The target is a BppU N-terminal domain-containing protein. Its site is formed mainly by β-strands, with some adjoining loops, and mixes aromatic and aliphatic side chains with charged ones. The binder is an antibody Fv, numbered sequentially along each chain. All structures and binding effects here are computed estimates that await experimental confirmation.

Target sequence: MDSLRYVIGERKYVRLFVYSYKNEPFYVRAAEYELLNPAGEIETSGTCDVTAVENGTNILVLVEPKLEGTYTLKIDYDIGEEHLKKSVEIEVVADD

Starting Fv: VH: QVQLQESGPGLVKPSQTLSLSCTVSGGSISSGNYQWSWIRQYPGKGLEWIGYIHGRGNTNYNPSLKSRITISQHTSENQFSLKLNSVTVADTAVYYCARENIAYFTDFAFNIWGQGTMVTVSS VL: QSVLTQPPSASGSPGQSVTISCTGTSSDPELLANVSWYQHHPGKAPKLIISEVSKRPSGVPDRFSGSKSGNTASLTVSGLQAEDEAEYYCSSFDPKISFVFGGGTKLTVL

The predicted pose of the binder on its target:
Amino acid sequence: MDSLRYVIGERKYVRLFVYSYKNEPFYVRAAEYELLNPAGEIETSGTCDVTAVENGTNILVLVEPKLEGTYTLKIDYDIGEEHLKKSVEIEVVADD
Amino acid sequence: QVQLQESGPGLVKPSQTLSLSCTVSGGSISSGNYQWSWIRQYPGKGLEWIGYIHGRGNTNYNPSLKSRITISQHTSENQFSLKLNSVTVADTAVYYCARENIAYFTDFAFNIWGQGTMVTVSS
Amino acid sequence: QSVLTQPPSASGSPGQSVTISCTGTSSDPELLANVSWYQHHPGKAPKLIISEVSKRPSGVPDRFSGSKSGNTASLTVSGLQAEDEAEYYCSSFDPKISFVFGGGTKLTVL
Repeated sequence: MDSLRYVIGERKYVRLFVYSYKNEPFYVRAAEYELLNPAGEIETSGTCDVTAVENGTNILVLVEPKLEGTYTLKIDYDIGEEHLKKSVEIEVVADD
Repeated sequence: QVQLQESGPGLVKPSQTLSLSCTVSGGSISSGNYQWSWIRQYPGKGLEWIGYIHGRGNTNYNPSLKSRITISQHTSENQFSLKLNSVTVADTAVYYCARENIAYFTDFAFNIWGQGTMVTVSS
Repeated sequence: QSVLTQPPSASGSPGQSVTISCTGTSSDPELLANVSWYQHHPGKAPKLIISEVSKRPSGVPDRFSGSKSGNTASLTVSGLQAEDEAEYYCSSFDPKISFVFGGGTKLTVL
């Protein structure tokens, strides 16, 4: 599981880059996220920003965690017929 | 250590194609963890992002320039290139290549740059 | 006009602190989410000095600091030294066009 670090009060984009290893055009057709707080509750959720360009796509989520502790960012996205999932762990620490 | 070096002609005539190469040493251009950008600086003005190529070959271009840009990788030479078609005096700039680490990072930053190469578009 | 606005110049005496601003447009409140700062001495490669608003890469002196408040990011250079005389650029990511840069600030050490 990939891990990122935030300081409480930060608001930053998280970027997942999706690419073709066979040089075939593709686009992310849907991307949605859930941000789970340390208690496992959904703090925010919604549609990701997606930059669809030739042969490459960034899936972007603007994240502003409200609590200290370990968050889980879950991203669900579709490429063609495939339904894909990614989880990112975010450790949120005190200011200073 | 990874180093980047731009090369190409310093003078290009209007309406021609500007062609530049960036040679990467100390690391592989093909790694999926990195994107490789072209960025230019106008005389006496700021910086403009032109586009990138991902280590796996995917490209993304600044929409203002997209119709004139091709960025390609040349894996056997560990290089990536810029072609900018139909140049005018407005394309006169210092051209840099730069690297970005993209694996789930929130920094969105170019952590390694080349020295830059001056390109003048003039008759 | 750049979507990131910087003052064209700034100055300070050795040992003082100087703050350089980078203001985004009010129409894009997320523009300053992942601000980076670059130092550029003429004739050399630009150098990343701040990423993620406030983080210093390894090897960057701690007298360089970054912050953000509202629609303005700030780079502060404390304990100003002669070698800090350079051009400073802010940069951020715009989901529509990827990367944008401020117009740059020429810092003069008096």

Each trial mutates the incumbent, the best design so far, and mutations carry forward only when they improve on it.

## Trial 1: Light-chain Ala33 and Pro95

Light-chain Ala33 and Pro95 both rest against target Tyr13, and the proline also meets Leu60. If we introduce Ala33Asp and Pro95Tyr, predicted binding is far looser. No reliable bound arrangement emerges, so the new contacts are unknown. Either a charge beside the aromatic ring or extra bulk in place of the rigid proline could be responsible.

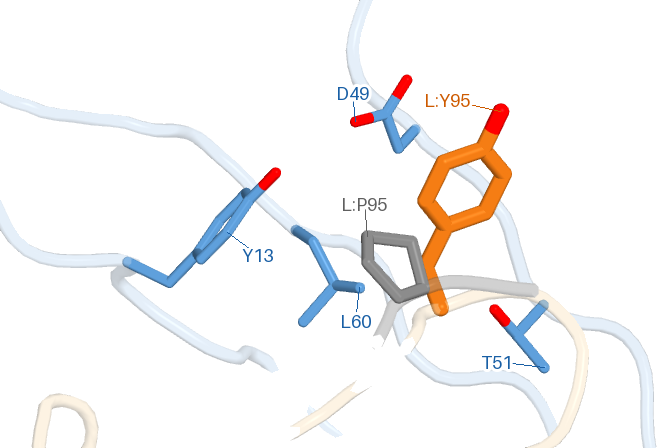
Light-chain Pro95Tyr, with the old side chain gray, the new one orange, and target Tyr13, Asp49, Thr51 and Leu60 blue. Throughout, dashed lines are the polar contacts of just the one model drawn; a bond that most other predictions lack is treated as absent in the text.

## Trial 2: Light-chain Glu30

Light-chain Glu30Asn replaces a residue that forms a salt bridge with target Arg11 and lies against Tyr13 and Leu62. This binder is a stronger predicted hit and becomes the incumbent. Asn30 hydrogen-bonds to Arg11 and keeps both packing partners, while some heavy-chain contacts rearrange. A shorter, neutral side chain may sit more comfortably on this partly hydrophobic patch.

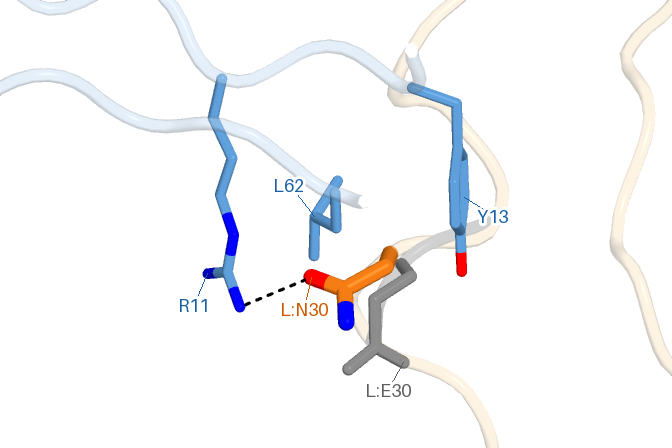
Light-chain Glu30Asn with target Arg11, Tyr13 and Leu62.

## Trial 3: Two phenylalanines

Heavy-chain Phe108Tyr and light-chain Phe93Trp enlarge rings that touch target Leu60, with Phe108 also contacting Tyr13 and Arg15. Against the incumbent, the pair is predicted to be much weaker. The complex cannot be modelled with confidence, perhaps because this region has little room for added bulk or polarity.

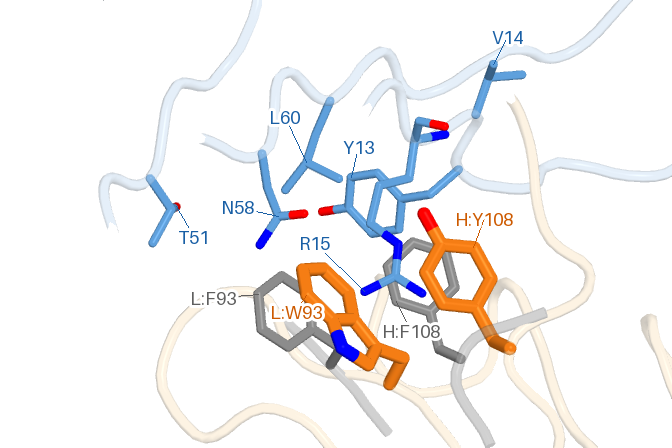
Heavy-chain Phe108Tyr and light-chain Phe93Trp with target Tyr13, Arg15 and Leu60.

## Trial 4: Heavy-chain Arg56 and Ile102

Heavy-chain Arg56 lies against target Tyr19 and hydrogen-bonds to Asn23, while heavy-chain Ile102 contacts target Phe17. Predicted engagement by the Arg56Lys, Ile102Asp variant wanes. The binder shifts, the lysine keeps only Tyr19, and the aspartate merely grazes target Arg15. Losing hydrophobic cover for Phe17 is a plausible cost, as is the missing hydrogen bond.

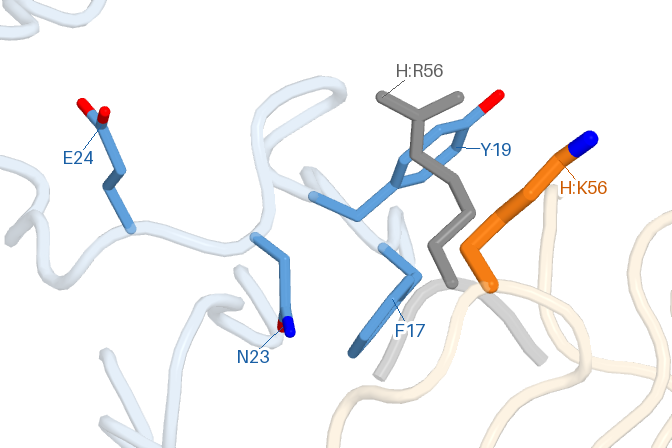
Heavy-chain Arg56Lys with target Phe17, Tyr19 and Asn23.

## Trial 5: Heavy-chain Thr106

Heavy-chain Thr106 sits among target Tyr6, Lys12 and Val14. If we introduce Thr106Leu, the model shows looser binding. Leucine keeps those neighbors and adds target Leu4, but hydrogen bonds from heavy-chain Gln35 and Tyr52 to target Asn58 disappear. The larger side chain may gain local contact at the expense of fit elsewhere.

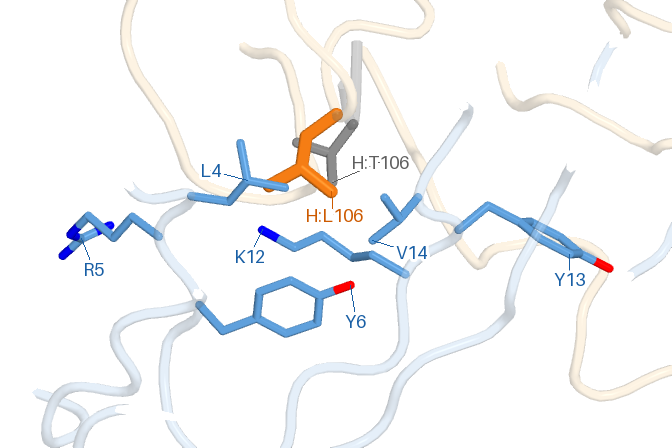
Heavy-chain Thr106Leu with target Leu4, Tyr6, Lys12 and Val14.

## Trial 6: Heavy-chain Glu100 and Phe105

Heavy-chain Glu100 forms a salt bridge with target Arg15. Heavy-chain Phe105 pairs with that arginine backbone to backbone and touches target Leu4, Leu16 and Val88. With Glu100Asp and Phe105Leu, the binder is a stronger predicted hit, and both mutations carry forward. The salt bridge and backbone hydrogen bond survive, and the leucine contacts target Val14 instead of Leu16. Smaller side chains may seat the loop better, though neither can be credited alone.

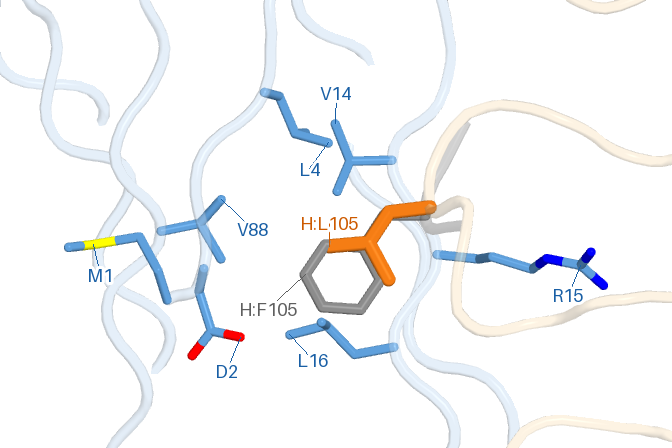
Heavy-chain Phe105Leu with target Leu4, Val14, Arg15, Leu16 and Val88.

## Trial 7: Heavy-chain Thr59 and light-chain Asn30

Heavy-chain Thr59Trp replaces a residue that only brushes target Val53, and light-chain Asn30Gln lengthens the amide bonded to target Arg11. Compared with the incumbent, computed binding is weaker. The tryptophan reaches target Asn55, while the glutamine hydrogen-bonds to Tyr13 instead of Arg11. Glutamine is as long as the original glutamate, so position 30 may prefer a shorter reach, although the tryptophan could also be at fault.

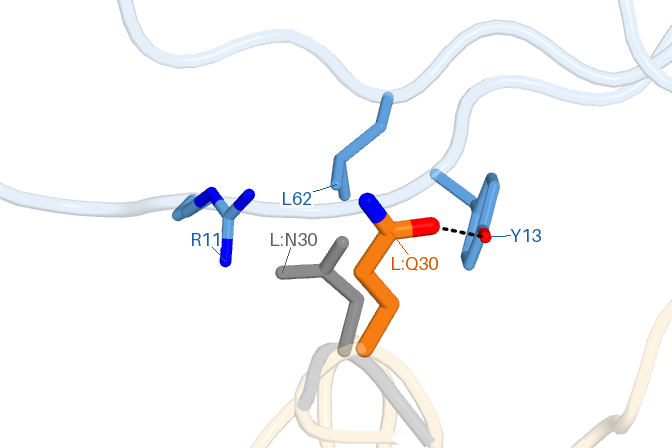
Light-chain Asn30Gln with target Arg11, Tyr13 and Leu62.

## Trial 8: Heavy-chain Arg56 and Asn58

Heavy-chain Arg56 and Asn58 both touch target Tyr19, and the asparagine also contacts target Asn55 and hydrogen-bonds to its backbone. Modelled engagement by the Arg56Gly, Asn58Pro variant intensifies, making it the incumbent. Glycine nearly lets go of Tyr19, but proline lies against target Phe17, Tyr19 and Asn55. Heavy-chain Thr59 and Tyr104 gain hydrogen bonds to the backbones of target Glu54 and Arg5, respectively. Glycine's freedom and proline's constraint may together favor a better-fitting loop.

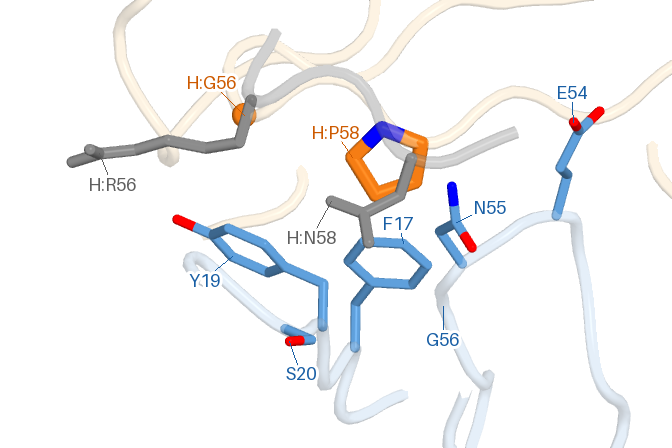
Heavy-chain Asn58Pro and Arg56Gly with target Phe17, Tyr19, Glu54 and Asn55.

## Trial 9: Heavy-chain Asn60 and light-chain Phe93

Heavy-chain Asn60 rests on target Val53, and light-chain Phe93 on target Leu60. If we introduce Asn60Asp and Phe93Ile, we can expect looser binding. Aspartate keeps the Val53 contact, but isoleucine scarcely reaches target Leu60 or Arg15, and heavy-chain Tyr104 loses its hold on target Leu4 and Arg5. Removing the aromatic ring probably leaves a packing gap.

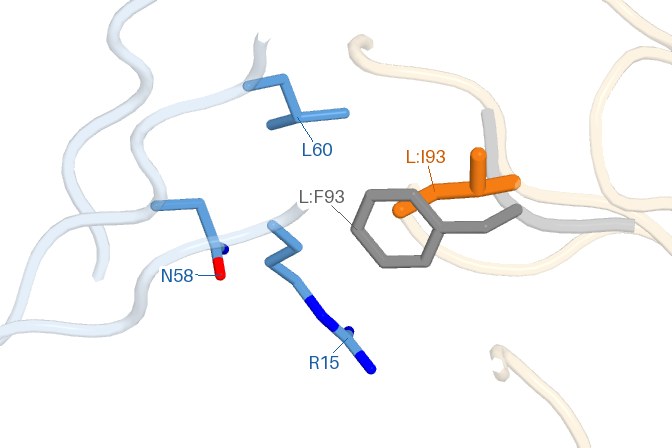
Light-chain Phe93Ile with target Arg15, Asn58 and Leu60.

## Trial 10: Heavy-chain Ala103 and light-chain Asn34

Heavy-chain Ala103 grazes target Met1, whereas light-chain Asn34 contacts target Lys12 and Tyr13 and hydrogen-bonds to the latter's backbone. The binder with Ala103Leu and Asn34Asp is a far weaker predicted hit than the incumbent. Neither new residue keeps a stable contact. Aspartate lacks the amide's hydrogen-bond donor, which may explain much of the loss, though the leucine's share is unknown.

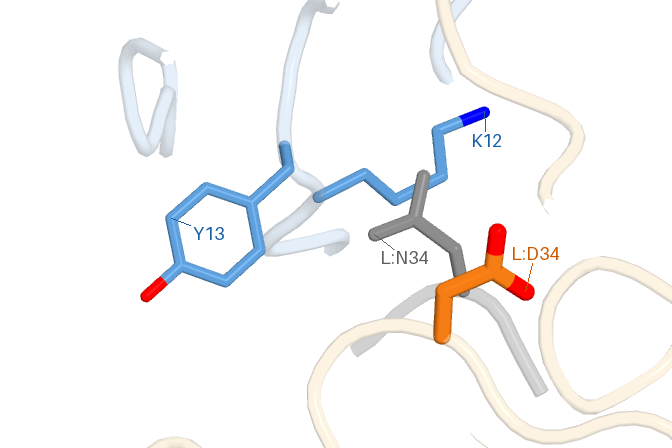
Light-chain Asn34Asp with target Lys12 and Tyr13.

## Trial 11: Heavy-chain Gly56 and Ala103

Heavy-chain Gly56Ile and Ala103Trp enlarge residues that just skim target Tyr19 and Met1, respectively. Set against the incumbent, the variant is predicted to be weaker. Tryptophan finds no lasting partner. Isoleucine meets Tyr19, but heavy-chain His54 and Pro58 lose that ring, and heavy-chain Ile102 loses target Phe17. The added bulk seems to displace existing packing.

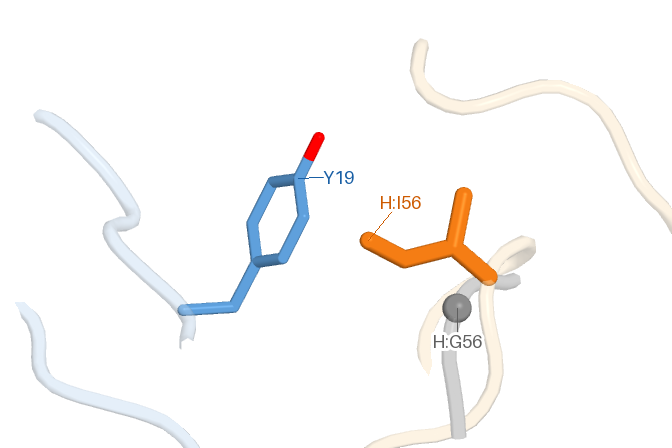
Heavy-chain Gly56Ile with target Tyr19.

## Trial 12: Heavy-chain Gln35 and Thr106

Heavy-chain Gln35 lightly touches target Arg15 and Phe17, while heavy-chain Thr106 rests on target Tyr6 and Val14. Computed engagement by the Gln35Phe, Thr106Ala variant wanes. Phenylalanine settles against Phe17, but alanine exchanges the threonine's partners for target Leu4, which heavy-chain Tyr104 releases. Alanine may be too small here, although its effect is not isolated.

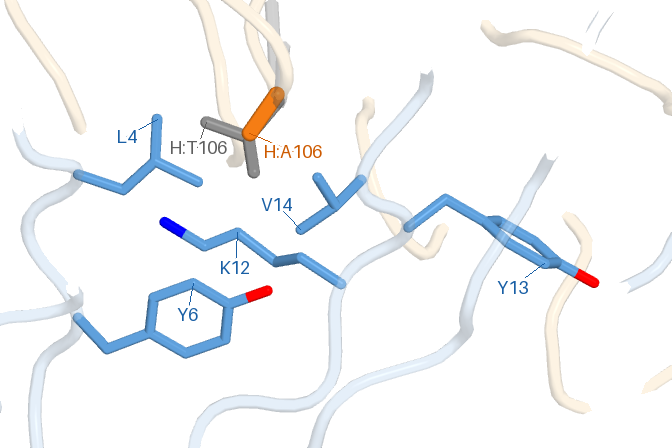
Heavy-chain Thr106Ala with target Leu4, Tyr6 and Val14.

## Trial 13: Heavy-chain Tyr104 and Thr106

Heavy-chain Tyr104 contacts target Leu4 and hydrogen-bonds to the Arg5 backbone, while heavy-chain Thr106 meets target Tyr6 and Val14. If we introduce Tyr104Ile and Thr106Tyr, predicted binding loosens greatly. Isoleucine only brushes target Asp2, and the new tyrosine engages target Ser3 and Leu4. These substitutes apparently cannot repay the loss of the original contacts at both positions.

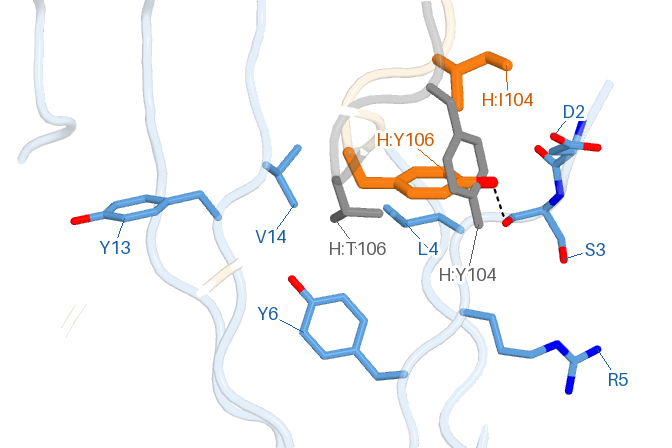
Heavy-chain Thr106Tyr and Tyr104Ile with target Asp2, Ser3, Leu4, Arg5, Tyr6 and Val14.

## Trial 14: Heavy-chain His54 and Ile102

Heavy-chain His54 lies against target Phe17 and Tyr19, and heavy-chain Ile102 against target Arg15 and Phe17. With His54Glu and Ile102Ala, the binder is a much weaker predicted hit. Its placement is too uncertain to assign contacts. A carboxylate and a methyl group would presumably cover this aromatic patch poorly.

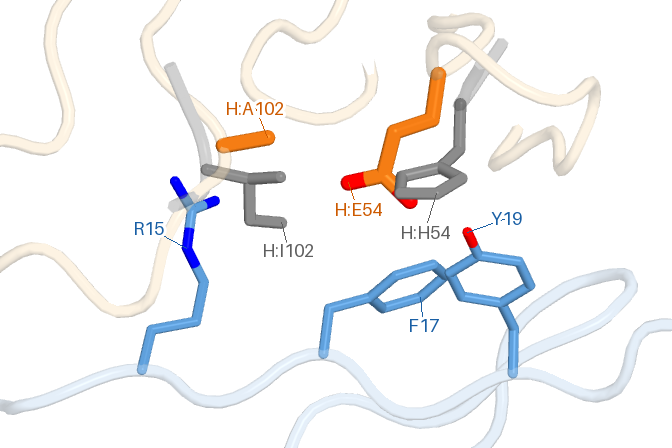
Heavy-chain His54Glu and Ile102Ala with target Arg15, Phe17 and Tyr19.

## Trial 15: Heavy-chain Asn60 and light-chain Asp94

Heavy-chain Asn60Asp, at the contact with target Val53, now accompanies light-chain Asp94Gly, at a position with no stable target partner. Relative to the incumbent, predicted binding is stronger, and both are kept. Asp60 stays on Val53, Gly94 skims target Leu60, and neighboring light-chain Pro95 gains contact with target Tyr13 and Asp49. Glycine may let its loop settle closer. The result also suggests that Phe93Ile was the liability in trial 9, without showing that Asn60Asp itself helps.

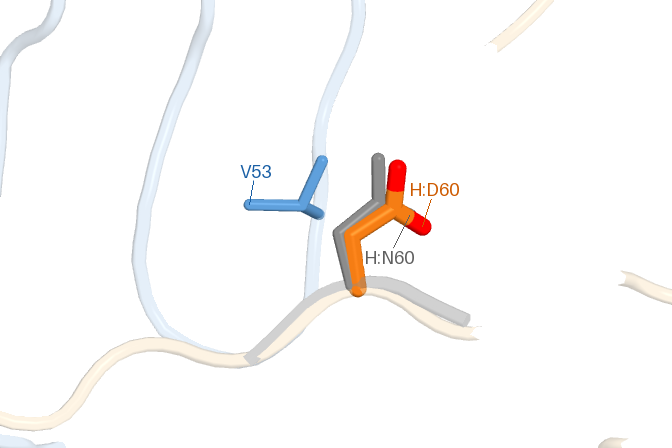
Heavy-chain Asn60Asp with target Val53.

## Trial 16: Heavy-chain Ser31 and light-chain Phe99

Heavy-chain Ser31 has no lasting target contact, and light-chain Phe99 just reaches target Arg15. Predicted engagement by the Ser31Asn, Phe99Tyr variant persists essentially unchanged, so the incumbent stays. The asparagine remains unengaged, while the tyrosine hydrogen-bonds to Arg15. That bond may only repay the cost of removing water from the polar groups.

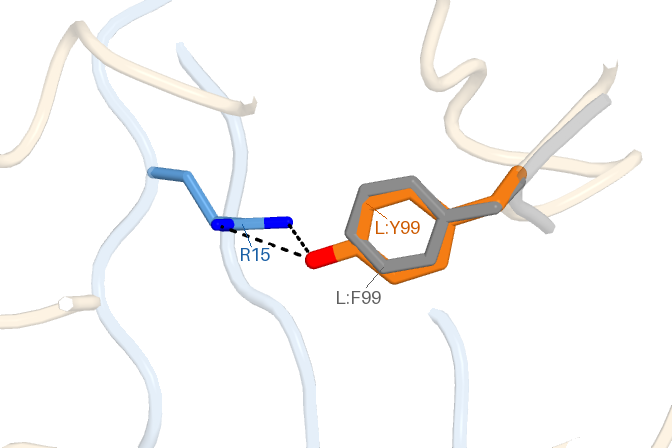
Light-chain Phe99Tyr with target Arg15.

## What the target wants

The best design carries heavy-chain Arg56Gly, Asn58Pro, Asn60Asp, Glu100Asp and Phe105Leu, with light-chain Glu30Asn and Asp94Gly. It is predicted to bind far better than the start, through a confidently modelled interface.

Final Fv: VH: QVQLQESGPGLVKPSQTLSLSCTVSGGSISSGNYQWSWIRQYPGKGLEWIGYIHGGGPTDYNPSLKSRITISQHTSENQFSLKLNSVTVADTAVYYCARDNIAYLTDFAFNIWGQGTMVTVSS VL: QSVLTQPPSASGSPGQSVTISCTGTSSDPNLLANVSWYQHHPGKAPKLIISEVSKRPSGVPDRFSGSKSGNTASLTVSGLQAEDEAEYYCSSFGPKISFVFGGGTKLTVL

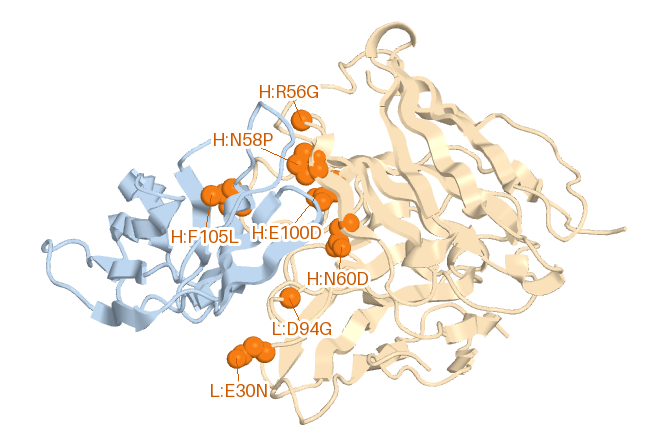
The whole final complex, with the target pale blue, the binder pale orange and side chains that differ from the start as orange spheres.

The predictions favor a binder that holds the target from Arg11 to Tyr19. In the third heavy-chain loop, that means a short acid at 100 for target Arg15, a hydrophobe at 102 for Phe17, tyrosine at 104 near Leu4, and leucine at 105 packing on Val14 while its backbone pairs with Arg15. Threonine appears well sized at 106, since variants with leucine, alanine or tyrosine there all fare worse. In the second heavy-chain loop, His54 and Pro58 cover target Phe17 and Tyr19, with Gly56 leaving them room.

On the light-chain side, the predictions favor short amides at 30 and 34 for target Arg11 and the Tyr13 backbone, and phenylalanine, glycine and proline at 93 to 95 around target Leu60. Most of these preferences come from paired mutations and remain tentative individually. Together they argue against placing carboxylates on the target's aromatic patches, enlarging side chains that already fit, and trading established packing for a new peripheral contact.